The target is the bacterial phosphoribosylformylglycinamidine synthase subunit PurS.

Target sequence: MKARIFVTLKGGVLDPQGKAIHHALEGLGFGGVNDVRAGKLIELDLADGTSDEDIDAMCRKLLANTVIENYRIEKVA

Starting minibinder sequence: SRERLEELFYYFLDYLRENAGISDSDAEELEYLYSLLDDDYTDEEVYLAIEKIVYDAAWFRMSAEELQELIRLMEEALEEVRQ

Structure prediction before any mutation:
């Protein structure tokens, strides 16, 4: 089975990497960009029968810093 | 205060040097990201951004156990900032 983990910053958390990307885009001539926020997509190839609780534990223990990040799990057939 | 936040940033930067093996070039990139946090933000907003800078750098370079310890240290720092 496969799962996709979308890791994004919580609302109100500043994104310094997003600011750096925004500055770089301006330097390349893309002045119409108003803001940039970057996140992570993590794709897992999992053994059949891996529980939802185990996938959630992977996120809480390693894949996301839950102080500053939200995560969303999509299971793919 | 902003002085204390800077002390926390460099505390965690040194932590990354000692535990994650970041290069001088890596450290310069993290310092650049920190420099983008101007005076318009609250102490908590700046601290949480420091946490993002540090955690993203650690994530590829440390064991799960080391990351959990880093998170514990960052939680202690957050409690201080919120006081």

All structures and binding outcomes here are computed predictions, not measurements.

## Round 1: position 28

The substitution p.Glu28Arg reverses a charge on binder helix 2, where the glutamate has no stable target contact. The predicted binding outcome, compared with the starting design, is a wash. Arginine makes no lasting contact either, which probably explains the indifference. The starting design remains the template, the best design so far and the base for the next substitution.

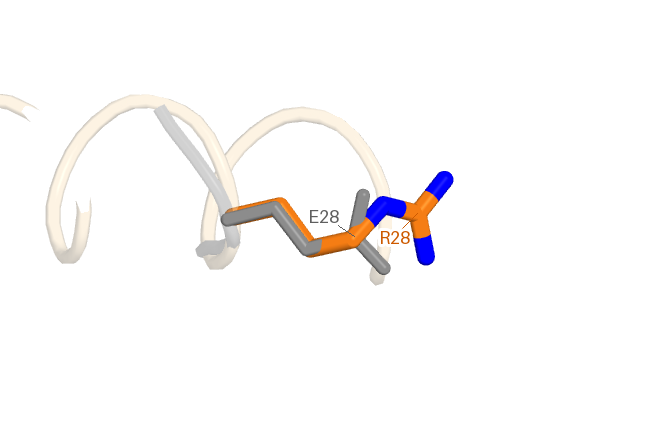
Binder p.Glu28Arg, with the old side chain gray and the new one orange; target residues, otherwise blue, are too distant to appear. Each close-up shows one of several predicted models, with close polar atoms joined by dashes; a bond that most other predictions lack is treated as absent in the text.

## Round 2: position 53

On binder helix 3, p.Ile53Phe puts an aromatic ring where isoleucine rests on target Pro16. It is modelled as a regression from the template. The binder can no longer be placed reliably, so contacts offer no explanation, though the ring may be too bulky here.

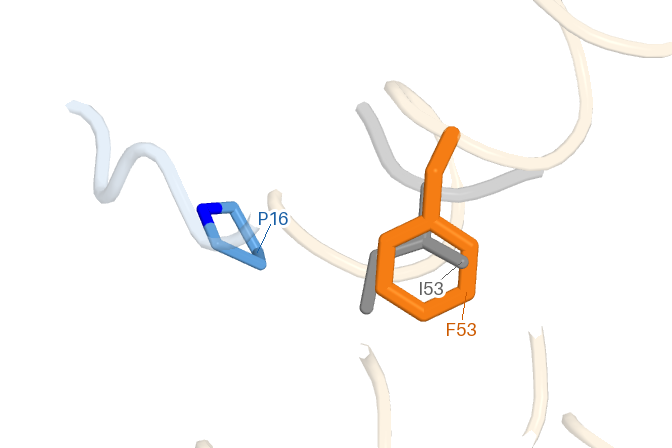
Binder p.Ile53Phe beside target Pro16.

## Round 3: position 51

The helix 3 substitution p.Glu51Tyr replaces a glutamate that hydrogen-bonds to target Asn65 and lies against target Val67. Checked in silico, it looks like an upgrade and becomes the template. Tyrosine keeps the hydrogen bond and covers target Asn65, Val67 and Ile68, while binder Leu48 eases off that isoleucine. A ring with a polar tip likely suits this partly nonpolar patch.

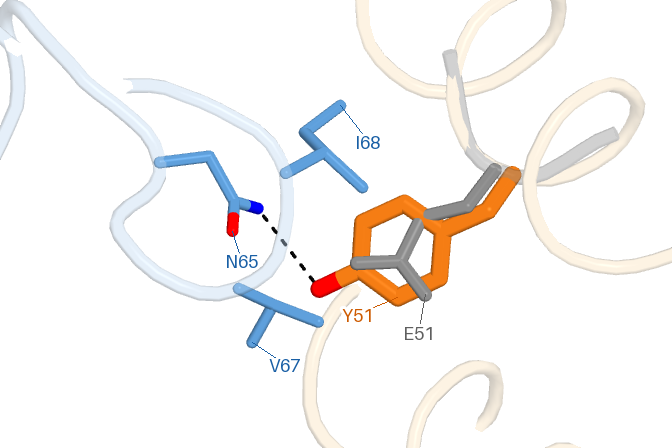
Binder p.Glu51Tyr with target Asn65, Val67 and Ile68.

## Round 4: position 52

Next on helix 3, p.Lys52Val removes a lysine that touches target Leu9 and Ile68 and forms a salt bridge with target Asp15. This variant is predicted to outperform the template and is carried forward. Valine gives up the salt bridge and sits among target Leu9, Pro16 and Ile68. Binder Tyr55 gains contact with target Ile68 but loses its hydrogen bond to the target Leu62 backbone. A compact hydrophobic fit appears to be worth more here than the charge pair.

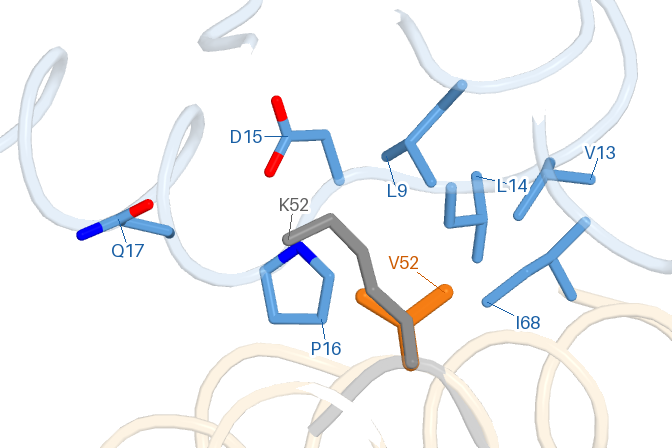
Binder p.Lys52Val among target residues including Leu9, Asp15, Pro16 and Ile68.

## Round 5: positions 41, 45 and 48

This round combines p.Tyr41Glu in a binder loop with p.Glu45Val and p.Leu48Asn on helix 3. The tyrosine lies against target Leu14 and Lys19, hydrogen-bonding to the latter; the glutamate grazes target Leu14, and the leucine grazes target Val13 and Ile68. The computed outcome relative to the template is a large loss. No dependable binding arrangement emerges. Removing the tyrosine is a plausible cause, but the three effects cannot be separated.

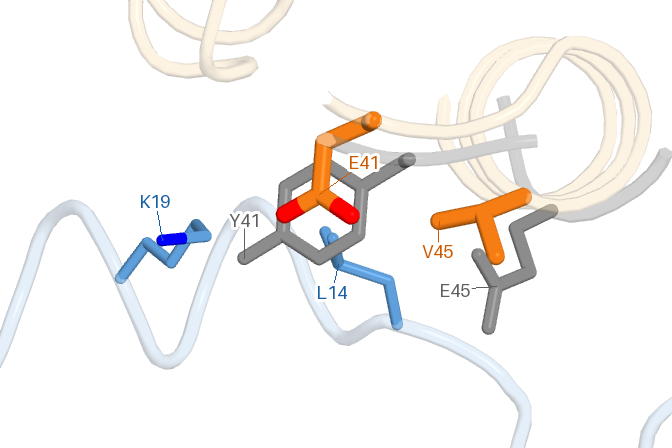
Binder p.Tyr41Glu and p.Glu45Val with target Leu14 and Lys19.

## Round 6: position 45

Alone, p.Glu45Leu replaces the helix 3 glutamate that skims target Leu14. The prediction is a large regression from the template. Leucine settles onto that residue, but binder Val52 leaves target Pro16, and binder Tyr55 trades target Ile68 for its earlier backbone hydrogen bond. The added contact may pull helix 3 out of a better position.

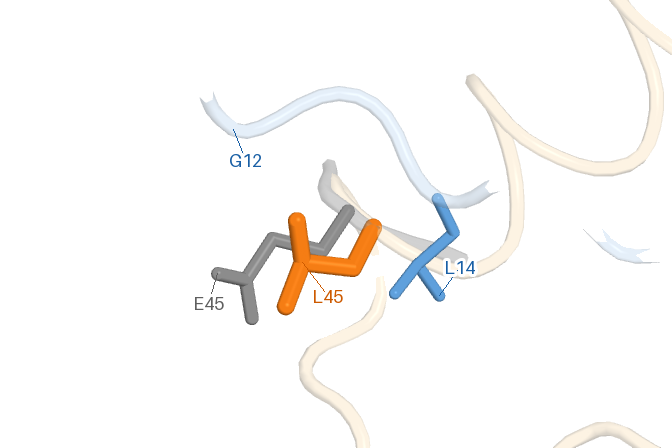
Binder p.Glu45Leu near target Gly12 and Leu14.

## Round 7: position 53

With p.Ile53Leu, an isomer replaces the helix 3 isoleucine on target Pro16. By computation, it looks like a downgrade from the template. Leucine still reaches the proline, but binder Val52 no longer does, and binder Tyr32 loses a contact with target Ala20. Since phenylalanine also fares worse, isoleucine's particular branched shape probably matters.

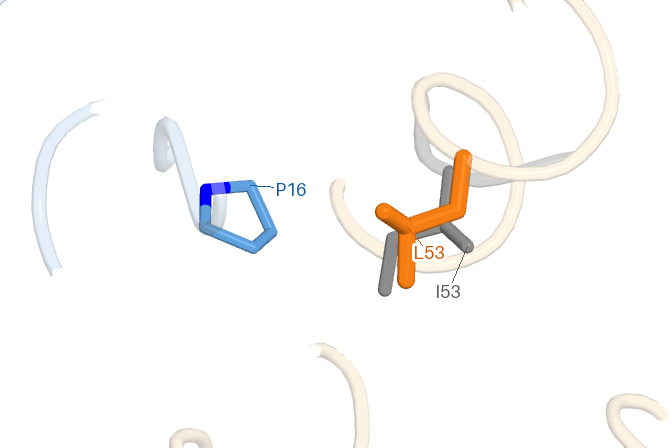
Binder p.Ile53Leu beside target Pro16.

## Round 8: positions 55, 68 and 78

Here p.Tyr55Gly on helix 3 joins p.Gln68Phe and p.Leu78Lys on helix 4. The binder tyrosine rests on target Asn65 and Ile68, while the glutamine and leucine only brush target Lys61 and Val67, respectively. This binder is predicted to underperform the template by a wide margin. None of the new residues holds a target contact, and binder Tyr51 loses its hydrogen bond. Swapping a ring for flexible glycine could loosen helix 3, although the other substitutions may contribute.

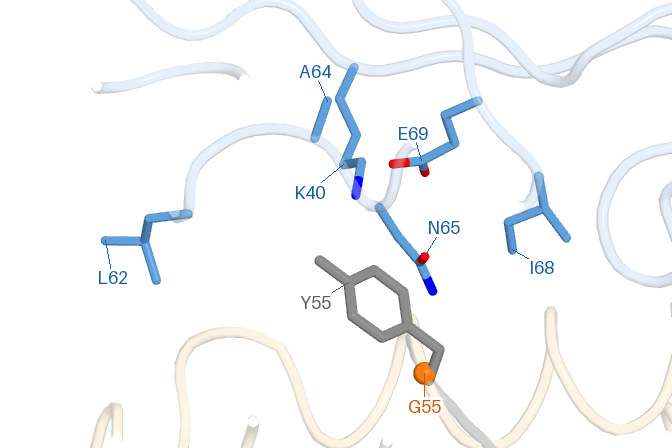
Binder p.Tyr55Gly with target residues including Leu62, Asn65 and Ile68.

## Round 9: positions 37, 49 and 75

Three binder side chains grow: p.Leu37Phe in a loop, p.Ala49Met on helix 3 and p.Glu75Trp on helix 4. The alanine sits against target Leu14 and Pro16, which the leucine just reaches, and the glutamate grazes target Val67. Against the template, the modelled binding outcome is a loss. All three new residues pack against the target, with phenylalanine also reaching target Lys19, but binder Tyr41 loses its hold on that lysine. Crowding is a possible cause, with no single substitution clearly responsible.

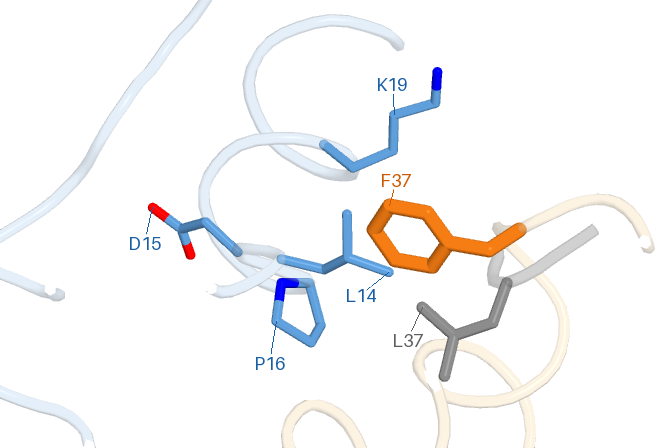
Binder p.Leu37Phe with target Leu14, Asp15, Pro16 and Lys19.

## Round 10: position 51

The substitution p.Tyr51Lys puts a flexible, positive side chain in place of the ring spanning target Asn65, Val67 and Ile68. It registers as a large predicted regression from the template. Lysine retains only target Ile68, suggesting that the ring's broad coverage and hydrogen bond are important.

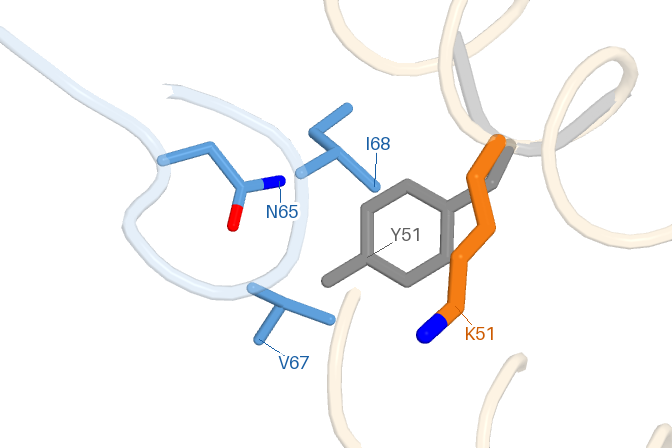
Binder p.Tyr51Lys with target Asn65, Val67 and Ile68.

## Round 11: position 51 again

At the same three-residue patch, p.Tyr51Glu restores the starting residue, now alongside binder Val52. Checked in silico, it looks like a severe downgrade from the template. Glutamate also touches only target Ile68, without the hydrogen bond it originally made. Both charges fare poorly, so the missing tyrosine likely matters more than the sign of the charge.

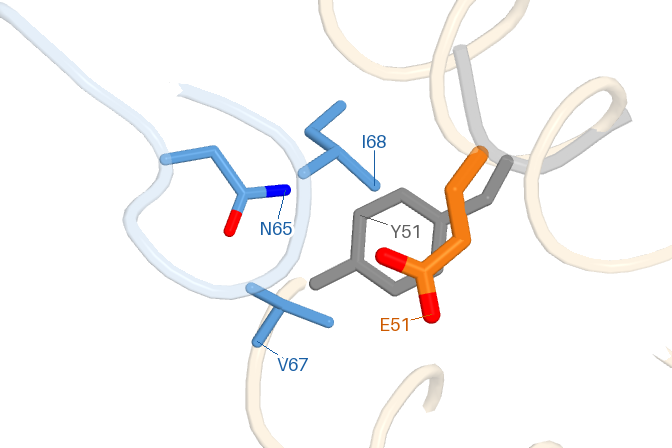
Binder p.Tyr51Glu with target Asn65, Val67 and Ile68.

## Round 12: positions 51, 52 and 56

Binder helix 3 takes p.Tyr51Val, p.Val52Phe and p.Asp56Glu together. The tyrosine covers the target Asn65 patch, the valine meets target Leu9, Pro16 and Ile68, and the aspartate lies near the similarly charged target Glu69. The resulting binder falls far short of the template in predicted binding. Binder Phe52 adds target Gln17, and binder Glu56 forms a salt bridge with target Lys40 while staying near target Glu69. Binder Val51, however, keeps only target Ile68. That echoes the preceding two rounds and could explain the loss, though it is not isolated here.

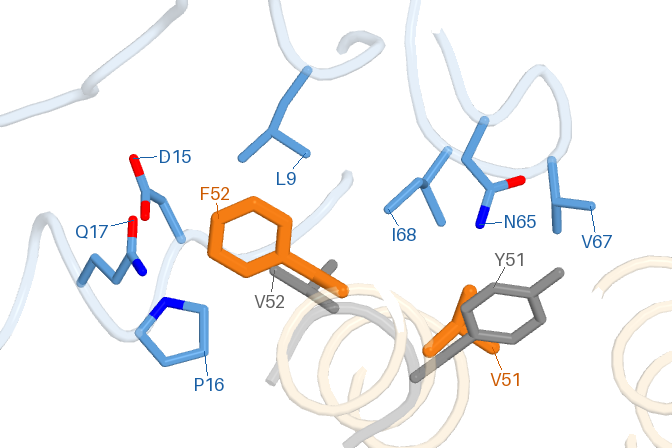
Binder p.Val52Phe and p.Tyr51Val with target residues including Pro16, Gln17, Asn65 and Ile68.

## Round 13: position 49

Now on its own, p.Ala49Met lengthens the helix 3 residue facing target Leu14 and Pro16. The computed outcome, with the template as reference, is a loss. Methionine keeps both contacts and adds target Lys19, while binder Tyr32 parts from target Ala20. The space probably suits a small residue, which may also account for part of round 9.

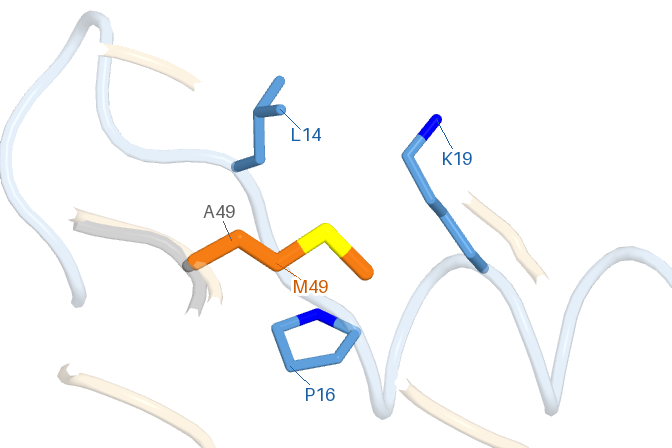
Binder p.Ala49Met with target Leu14, Pro16 and Lys19.

## Round 14: position 41

The substitution p.Tyr41Trp enlarges the binder loop residue that touches target Leu14 and hydrogen-bonds to target Lys19. It is modelled as a steep regression from the template. Tryptophan keeps the leucine but loses the lysine entirely, and binder Ala49 separates from target Pro16. Tyrosine's hydroxyl and smaller ring seem to provide a fit that aromatic character alone cannot.

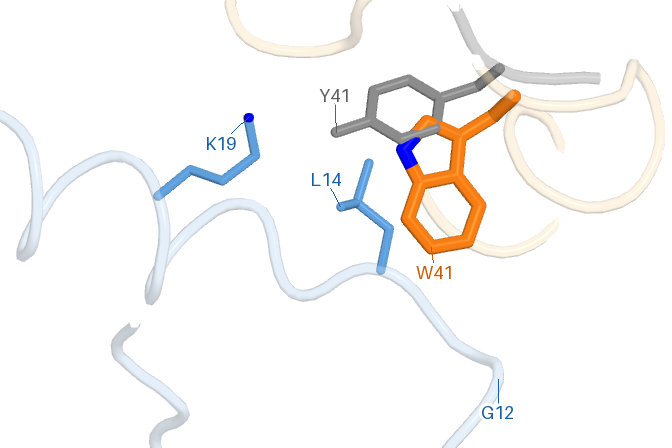
Binder p.Tyr41Trp with target Gly12, Leu14 and Lys19.

## Round 15: position 75

On binder helix 4, p.Glu75Asn shortens and neutralizes a side chain in marginal contact with target Val67. Computationally it looks like an upgrade, and it becomes the template. Asparagine remains just as peripheral, while binder Gln68 gains a hydrogen bond to the target Lys61 backbone and binder Tyr32 loses target Ala20. The benefit may be indirect; the local contact does not explain it.

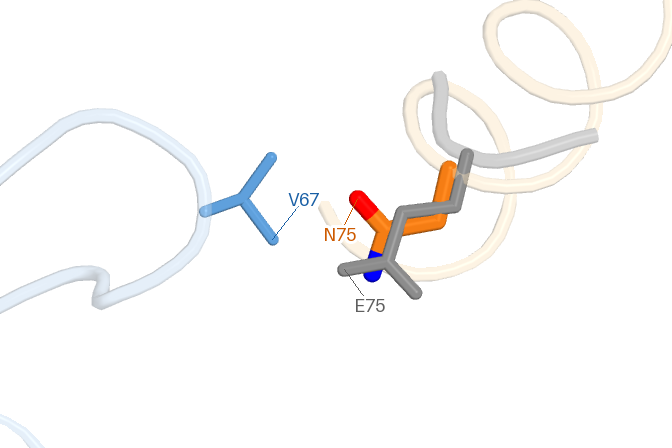
Binder p.Glu75Asn near target Val67.

## Round 16: positions 7, 55 and 60

This round joins p.Glu7Arg on helix 1, p.Tyr55His on helix 3 and p.Phe60Gly in a loop. Of the old binder residues, only the tyrosine has steady contacts, with target Asn65 and Ile68. The variant is expected to outperform the template in binding and replaces it. Histidine preserves both contacts, the other two residues make no lasting ones, and binder Trp59 shifts from target Ile42 to target Leu62. The smaller ring or a more flexible loop might help, but no single substitution can be credited.

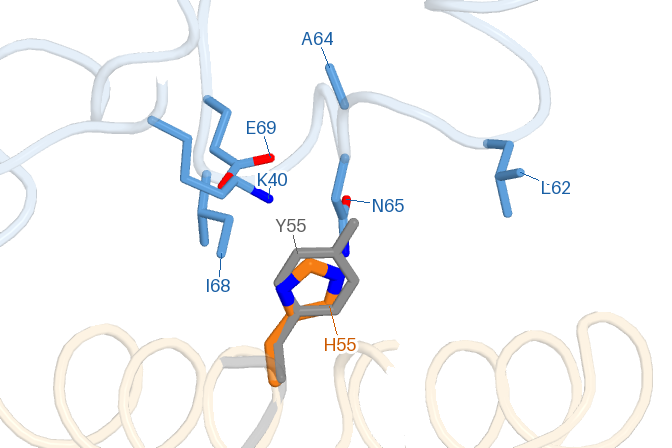
Binder p.Tyr55His with target residues including Leu62, Asn65 and Ile68.

## Round 17: position 45

With p.Glu45Trp, a large ring replaces the helix 3 glutamate at the edge of target Leu14. The predicted binding outcome against the template is a loss. Tryptophan only skims target Gly12 and Leu14. As with leucine, hydrophobic bulk seems unhelpful here, though these contacts do not show why.

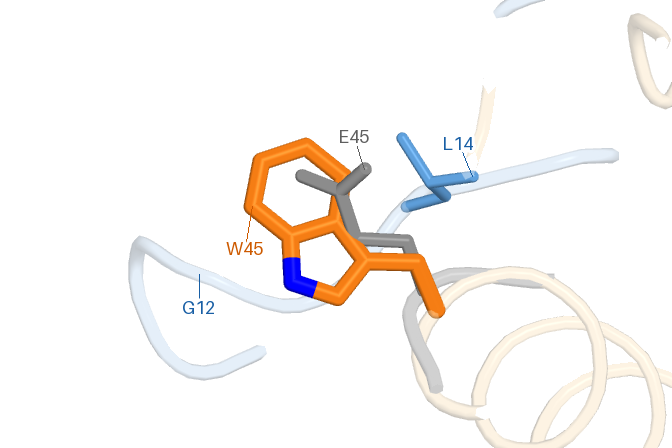
Binder p.Glu45Trp near target Gly12 and Leu14.

## The preferred design and what PurS favors

The round 16 design ranks highest, with predicted binding far better than the start. It carries p.Glu7Arg, p.Glu51Tyr, p.Lys52Val, p.Tyr55His, p.Phe60Gly and p.Glu75Asn, and its interface is modelled with confidence.

Final sequence: SRERLERLFYYFLDYLRENAGISDSDAEELEYLYSLLDDDYTDEEVYLAIYVIVHDAAWGRMSAEELQELIRLMNEALEEVRQ

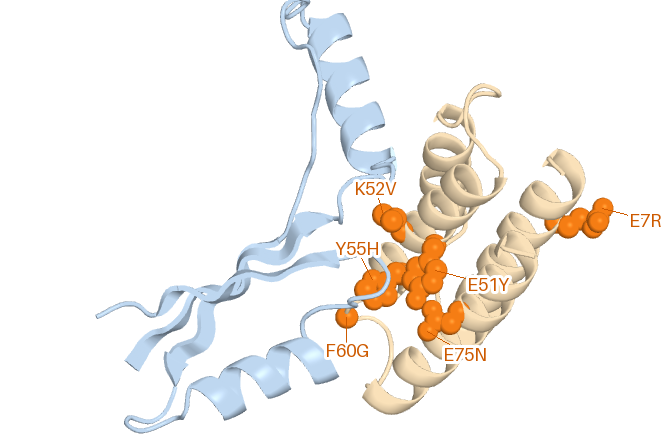
The final complex, with the target pale blue, the binder pale orange and side chains that differ from the start as orange spheres.

The predictions favor a closely fitted, largely nonpolar face on binder helix 3. Around target Pro16, that means a small Ala49, a compact hydrophobic Val52 and a branched Ile53 on the binder. They also favor two binder tyrosines that combine packing with a hydrogen bond: Tyr41 at target Leu14 and Lys19, and Tyr51 at target Asn65, Val67 and Ile68. A ring at binder position 55 and binder Trp59 against target Leu62 and Leu63 extend the interface, although neither is tested alone. At binder position 75, asparagine is preferred to glutamate.

On the binder, the predictions argue against charged residues at 51, tryptophan at 41, leucine or phenylalanine at 53, and hydrophobic bulk at 45 or 49. They give little reward for extra contacts that come at the expense of the two tyrosines or the fit around target Pro16.